The starting design is a 65-residue minibinder that lays its first and fourth helices against a helical surface of the bacterial phosphate-specific transport system accessory protein PhoU. Every structure and outcome here is computed rather than measured, with binding judged from predicted interfaces.

Target sequence: MLEEKLNELKKKLIEEASLAENMVKKSIEGLIEKRREILEKVIKEYEPKMNELEIELDELCTNLIALYQPEAGNLRTILMILKMNNDLERIGDLAVNISESALFLIERPLVKPLIDIPRMAEEAIDMLKSAIDSFINKNAELAKSVCEKDIIVDNLRDQILRELITFMSSDPSTIERSIHLIRISRNLERIADLSTNICEDVIFMVEGKVIKHHKDEDQGGG

Starting binder: SAALDRFLTMIGKDLARLFVPELTDEEIEAMSLDDLKALFAQDPENDNYDDYRDIVKRAEKIFNQ

Here is the predicted structure of the unmutated complex.
């Protein structure tokens, strides 16, 4: 009864997470392959579907709380799913923002080869996948490993900015295109940040401790 | 550094032309770096203004180490 409803909730969360992941993948694919139709599909088809799923999941969570008045452990699970629902909707918005910048960029010459942005995207997408898996499987160790990857994404963002500052300084005609590439890298970092927030919540749920994604605060449980 | 300040001024002026249509080209060209930082600080919820704030923060981190 409640257990079946909680399983339904988790299936909906996985469905929403899979769509958000696909939106990010397609926004980068559309950029790399210069395919307007892929980018427009993210904005015009996938974003409305994300909004539908977010509403459905929010209503399911709210109704389960009202109907079953669940005990502390199950209540915590439902409230975490509500929080993750908001984070996933935000990730969908970030994918739309990437697609909008990509739509600007694909009609113009590249500033530089796209090497670090696809790598950054791969890391951010892997972090999102692993964050959701850590919640579903109650795997605090996986969640901790995701939190440790945030530095990789931050370093890639800094590297991208250093390179783009060089291009903008030597050729001002690259400035507007470079701003859009900086926006894409910022949005990818935000996706990684949201994934670490999910993982911090998983660690708290499993181990009963607040943890930062930083080793000097790691209290080890798990 | 003077090179970083020239870069941030150049970028700030270009972004002002893109995102602040009420300013004329003459008004923008007269702005100092401090004027540009103040301009883009005015609306902390404006995502377009965040472009400049992010660039300043990251560039100063990168080049002032």
């Amino acid at each position: 009864m409640l257990e079946e409803k909680l399983n339904e909730l988790k299936k909906k969360l996985i469905e929403e997470a899979s769509l958000a992941e696909n939106m990010v993948k397609k926004s980068i694919e559309g950029l790399i392959e210069k395919r307007r139709e892929i980018l427009e599909k993210v904005i015009k088809e996938y974003e409305p579907k994300m909004n539908e799923l977010e509403i459905e999941l929010d209503e399911l969570c709210t109704n389960l709380i009202a109907l079953y008045q669940p005990e502390a452990g199950n209540l915590r699970t439902i409230l975490m799913i509500l929080k993750m629902n908001n984070d996933l909707e935000r990730i969908g918005d970030l994918a739309v923002n990437i697609s909008e910048s990509a739509l600007f960029l694909i009609e113009r010459p590249l500033v530089k080869p796209l090497i670090d942005i696809p790598r950054m995207a791969e890391e951010a997408i892997d972090m999102l996948k692993s964050a959701i898996d850590s919640f579903i499987n109650k795997n605090a160790e996986l969640a901790k490993s995701v939190c440790e990857k945030d530095i990789i994404v931050d370093n890639l963002r800094d590297q991208i900015l250093r390179e783009l500052i060089t291009f903008m300084s030597s050729d001002p005609s690259t400035i507007e295109r470079s701003i859009h590439l900086i926006r894409i890298s910022r949005n990818l970092e935000r996706i990684a940040d949201l994934s670490t927030n999910i993982c911090e919540d998983v660690i708290f749920m499993v181990e009963g401790k607040v943890i930062k994604h930083h080793k000097d605060e790691d209290q080890g449980g798990g | 550094s003077a090179a970083l300040d020239r870069f941030l001024t150049m970028i700030g002026k270009d972004l002002a032309r893109l995102f602040v249509p009420e300013l004329t080209d003459e008004e923008i060209e007269a702005m100092s770096l401090d004027d540009l930082k103040a301009l883009f600080a005015q609306d902390p919820e404006n995502d377009n203004y965040d472009d400049y704030r992010d660039i300043v923060k990251r560039a100063e981190k990168i080049f002032n180490q």

On the binder's first helix, F7, M10, I11 and L15 cover a nonpolar patch formed by target I165, M168, P172, I175 and I179. The fourth helix is more charged: D51 and D54 pair with target arginines, while R58 and K61 meet acidic residues.

Does M10Y, an aromatic substitution on the first helix, improve the fit?

Result: It ranks worse than the start, which remains the reference. Binder M10 rests against target P172 and I175, whereas the tyrosine design cannot be placed reliably. A rigid ring may suit this spot less well than flexible methionine.

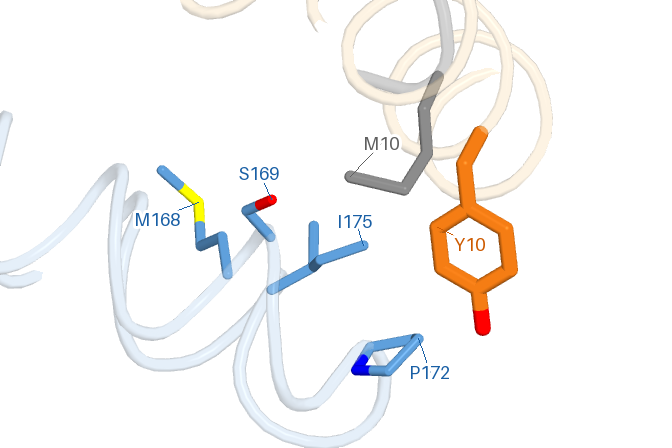
M10Y beside target M168, S169, P172 and I175, with the old side chain gray, the new one orange and target residues blue. Here and below, any dashes link polar atoms that lie close in one sampled model; the text counts only contacts that most of the models share.

What happens when D51M removes a charge from the fourth helix?

Result: Predicted affinity rises sharply, and this design becomes the reference. Binder D51 forms salt bridges with target R183 and R186; methionine lies against both and also reaches I182. Arginine has a hydrocarbon stem beneath its charged tip, so these residues plausibly offer a nonpolar seat. The binder also shifts, with its D47 now pairing with target R186 and its R58 losing a bridge to target D154.

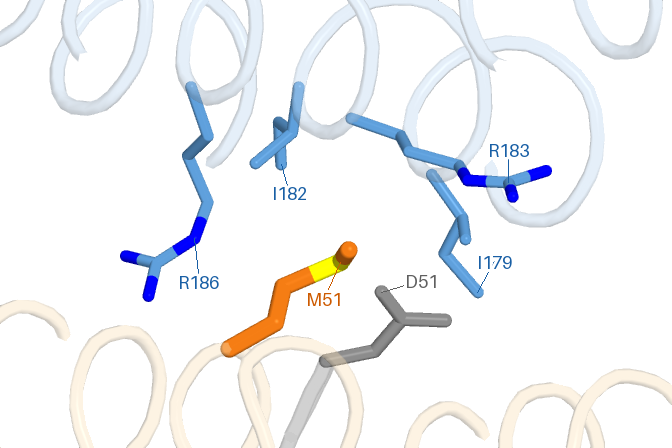
D51M with target I179, I182, R183 and R186.

How does A59R, a much longer side chain on the same helix, fare?

Result: It is expected to hurt badly. Binder A59 only grazes target I165, while arginine presses against it and hydrogen bonds to S169. The added contacts do not explain the loss, though confining a charge beside isoleucine could be costly.

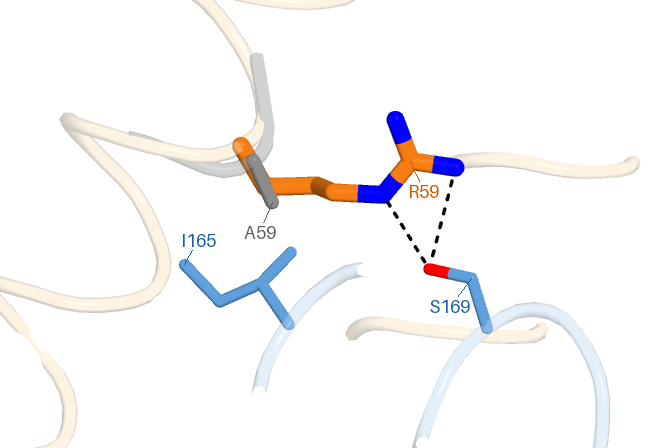
A59R with target I165 and S169.

Is there room on the first helix for L15Y?

Result: The design ranks far worse. Both side chains touch target I179, but with tyrosine, binder M10 loses target I175 while other contacts form nearby. The larger ring may disturb how the helix sits.

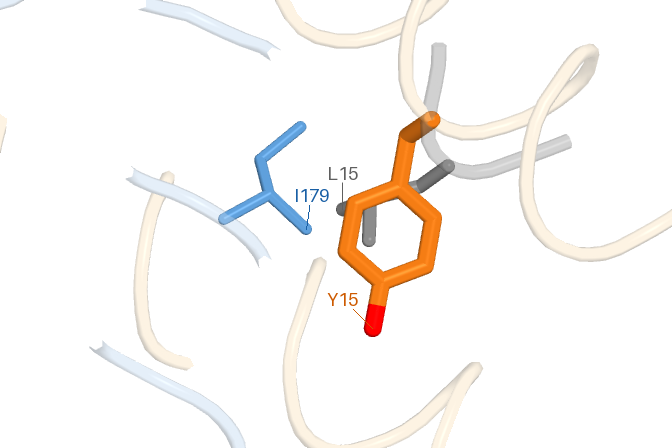
L15Y next to target I179.

What does F7D, trading a ring for an acid, do?

Result: It is predicted to weaken binding greatly. Binder F7 spans target I165, M168 and S169; aspartate keeps only S169, with a hydrogen bond. The binder moves, and its D47 and D54 lose their bridges to target R186. This patch appears to need nonpolar cover.

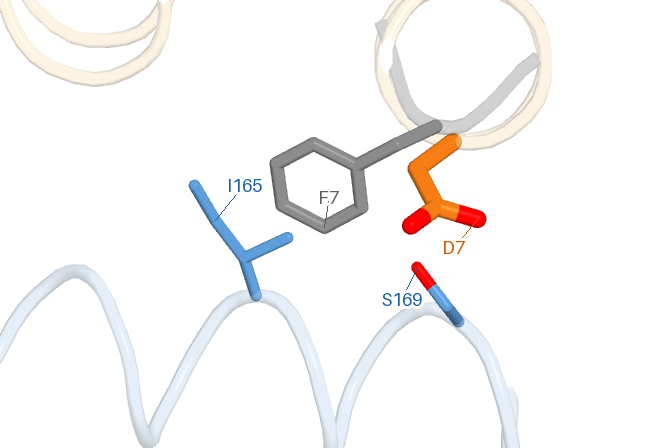
F7D with target I165 and S169, the old binder overlaid on the new pose.

Can a neutral amide serve on the fourth helix, as in M51N?

Result: By the model, this design is much less likely to bind. Methionine's contacts with target I182, R183 and R186 give way to an uncertain placement, suggesting that simply lacking a charge here is not enough.

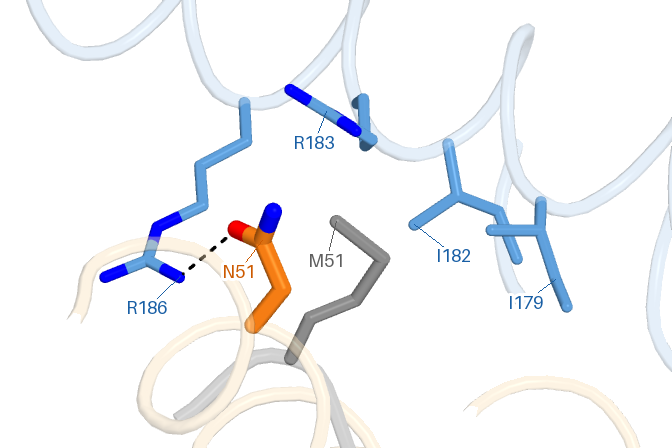
M51N amid target I179, I182, R183 and R186.

Does adding an acid through N48D matter?

Result: The ranking is about level, and the reference stays. Binder N48 just brushes target R183, and aspartate makes a salt bridge to it. The cost of drawing both charges away from water may cancel their attraction.

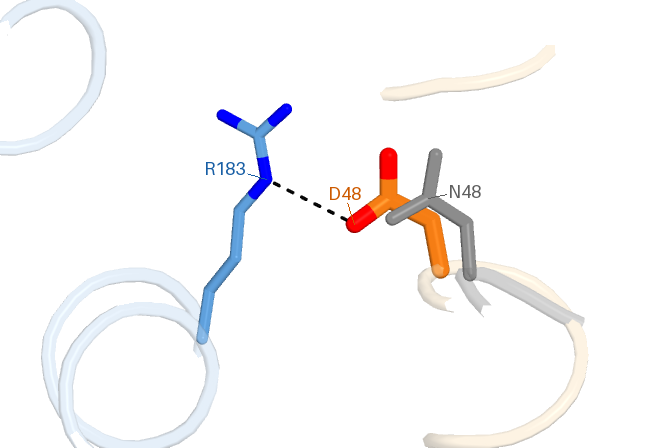
N48D beside target R183.

What about I62P, near the end of the fourth helix?

Result: Predicted affinity falls steeply. Binder I62 leans on target I165, while proline holds no consistent contact, and neighboring F63 loses target S169. Proline lacks the backbone hydrogen that helices rely on, so it probably frays this end.

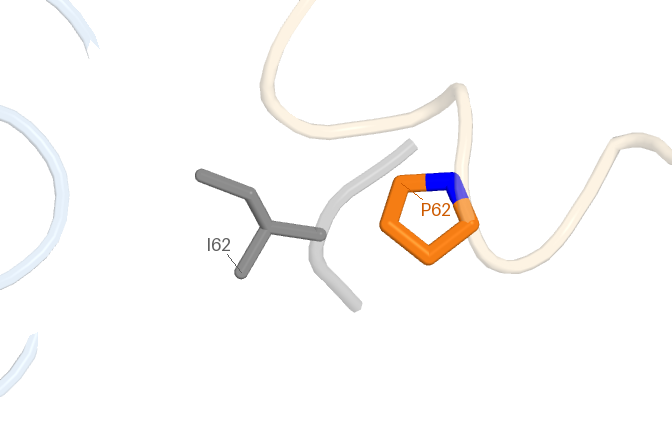
I62P with the old binder overlaid on the new pose and no target residue near enough to draw.

Next door, how does the smaller, polar F63T compare?

Result: It ranks worse. The binder's phenylalanine reaches target S169, but threonine finds no lasting partner, likely because it is too short.

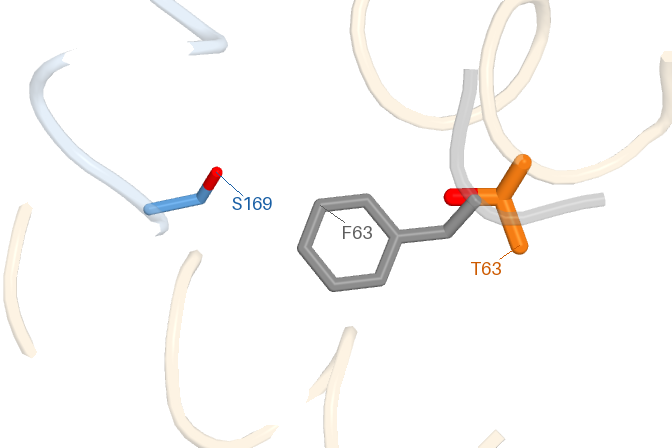
F63T near target S169.

What if M51A trims the methionine to a methyl group?

Result: The substitution is expected to hurt a great deal. No dependable binding arrangement emerges. Alanine is nonpolar and favors helices, so the missing ingredient is presumably methionine's reach toward target I182, R183 and R186.

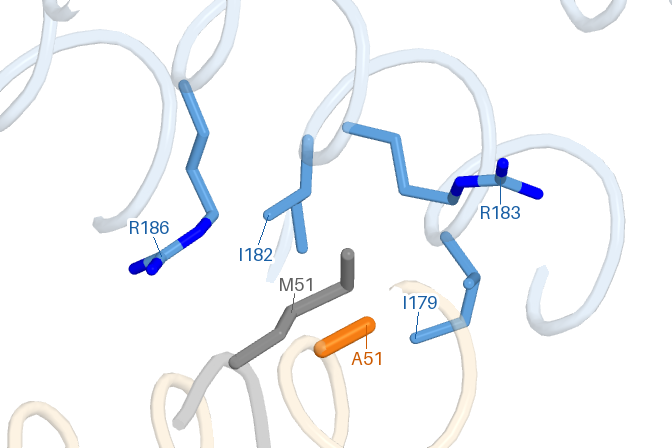
M51A with target I179, I182, R183 and R186.

Can a ring stand in for a fourth-helix acid in D50Y?

Result: Binding is predicted to weaken substantially. Tyrosine lies against target R186 where binder D50 makes a salt bridge. Binder M51 and D54 also lose their hold on that arginine, so the ring seems to upset a shared network.

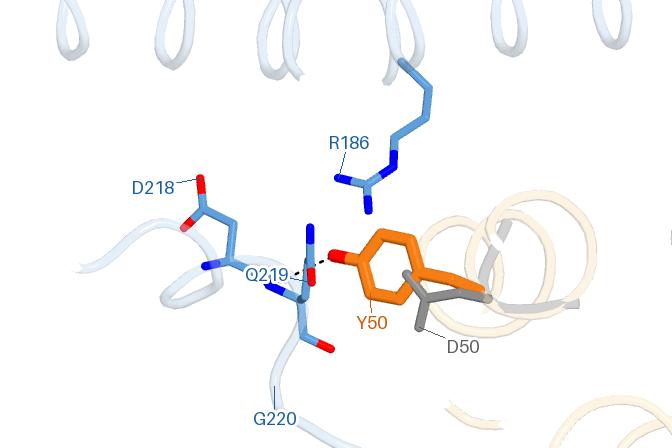
D50Y with target R186, D218, Q219 and G220.

How does F63L, aromatic to aliphatic, compare?

Result: Predicted affinity is essentially unchanged, and the reference keeps F63. Leucine retains the contact with target S169 and adds I165. Taken with the threonine design, this suggests that nonpolar bulk matters more here than a ring.

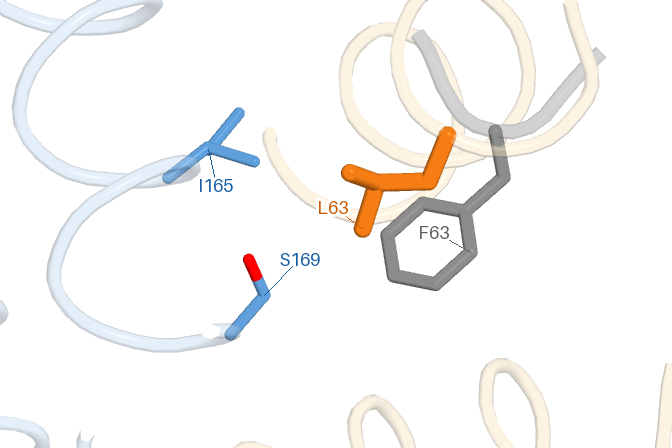
F63L alongside target I165 and S169.

Does a small hydroxyl side chain, M51S, suit the fourth helix?

Result: It ranks far below the reference. The model cannot settle on a placement. Like asparagine and alanine, serine probably offers too little nonpolar surface to replace methionine against target I182, R183 and R186.

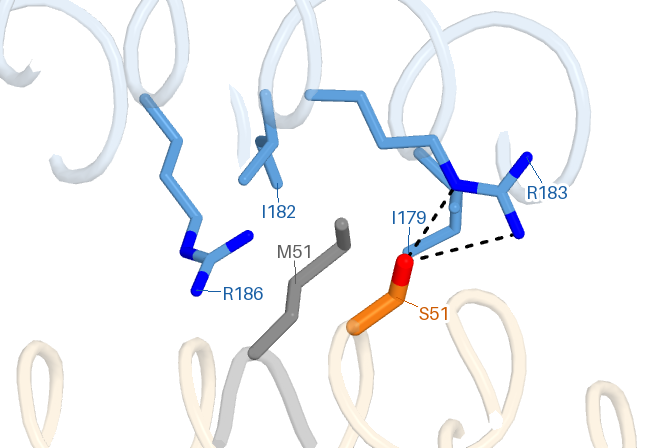
M51S among target I179, I182, R183 and R186.

What follows when D47T neutralizes an acid early in that helix?

Result: The design is far less likely to bind, by the model. Binder D47's salt bridge to target R186 is exchanged for a backbone hydrogen bond to it and a hydrogen bond to R190. Neutral bonds apparently cannot replace the charge pairing.

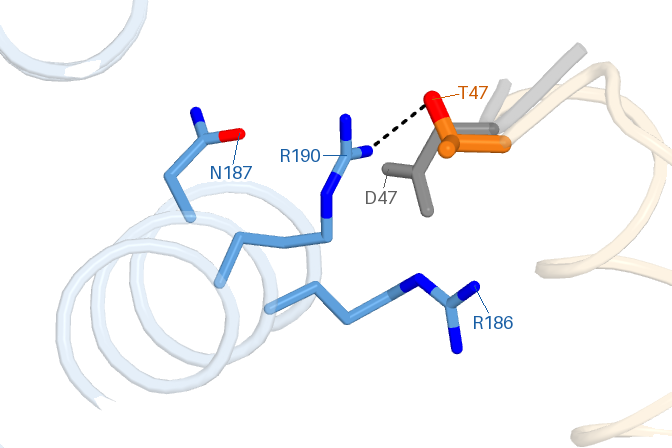
D47T with target R186, N187 and R190.

And the same exchange on the first helix, D14T?

Result: It is predicted to strengthen binding, and joins D51M in the new reference. Binder D14 touches target I175, while threonine contacts I175, E176 and I179. Its methyl group likely suits the isoleucines, and removing a negative charge near E176 may also help.

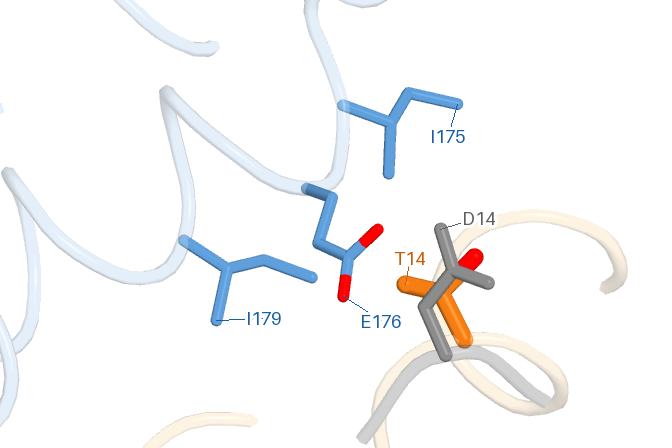
D14T against target I175, E176 and I179.

What does R58M, an uncharged chain in the middle of the fourth helix, change?

Result: The design ranks about the same and is not carried forward. Methionine keeps the arginine's contacts with target L161, R162 and I165 but gives up its bridge to D158, and binder D54 loses its bridge to target R157. Relief from repulsion by target R162 may offset those losses.

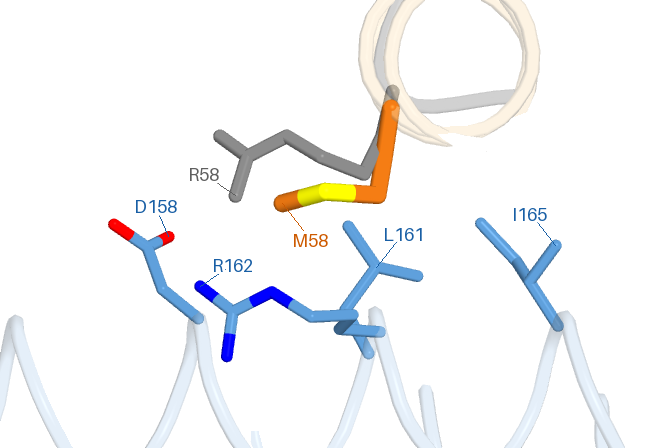
R58M with target D158, L161, R162 and I165.

How does a large aromatic fare in D47W?

Result: Predicted affinity falls. Tryptophan touches target L94, R186 and R190 and makes a backbone hydrogen bond to R186, but the salt bridge is gone, and binder L18 loses target E176. As with threonine at position 47, new contacts seem not to repay the lost charge.

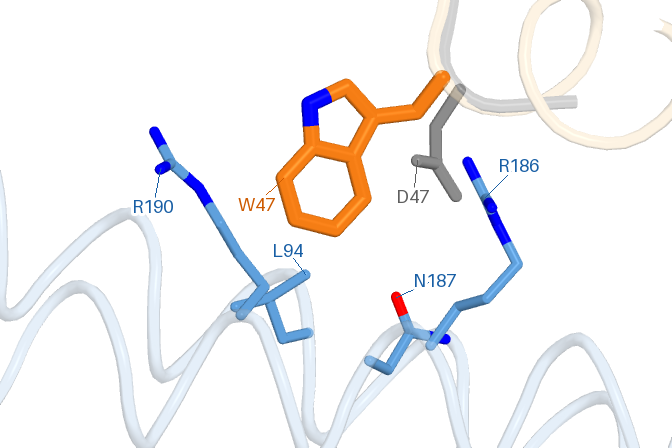
D47W near target L94, R186, N187 and R190.

Does a branched nonpolar side chain, R58L, make a difference?

Result: Predicted binding holds roughly steady, and the reference stands. Leucine covers target L161, R162 and I165 without arginine's bridge to D158, while binder D54 and I55 lose target R157 and I182, respectively. The charge at position 58 looks dispensable when the packing is kept.

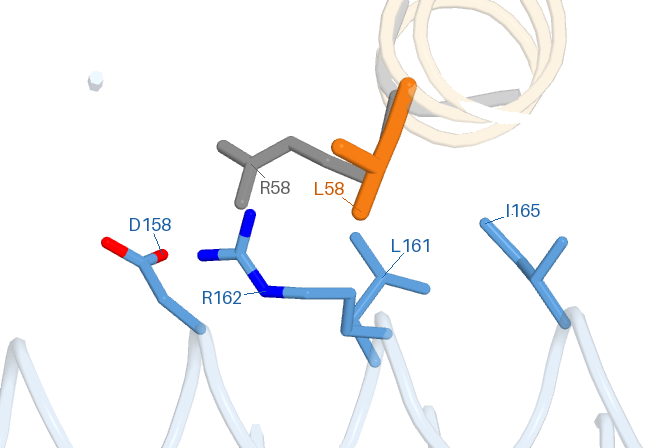
R58L beside target D158, L161, R162 and I165.

The best design overall carries D51M and D14T. It ranks far better than the start, and its interface is predicted with confidence.

Final binder: SAALDRFLTMIGKTLARLFVPELTDEEIEAMSLDDLKALFAQDPENDNYDMYRDIVKRAEKIFNQ

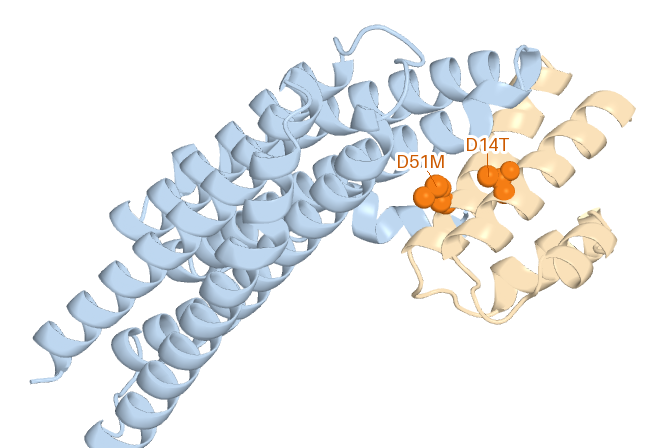
The final complex, with the target pale blue, the binder pale orange and the D14T and D51M side chains as orange spheres.

Against PhoU, the predictions favor a largely nonpolar first helix over the target patch running from I165 to I179. Binder F7, M10, I11 and L15 provide that cover, with threonine preferred to aspartate at 14. An acid at 7 and tyrosine at 10 or 15 are best avoided.

On the fourth helix, they favor a long nonpolar side chain, methionine, at 51 against target I182, R183 and R186, flanked by acids at 47 and 50 that join binder D54 in pairing with R186. Short or polar residues at 51 rank poorly, as do the tested replacements for those two acids. Further along, binder position 58 accepts arginine, methionine or leucine, 59 prefers alanine to arginine, 62 prefers isoleucine to proline, and 63 does best with a sizeable nonpolar side chain such as phenylalanine or leucine.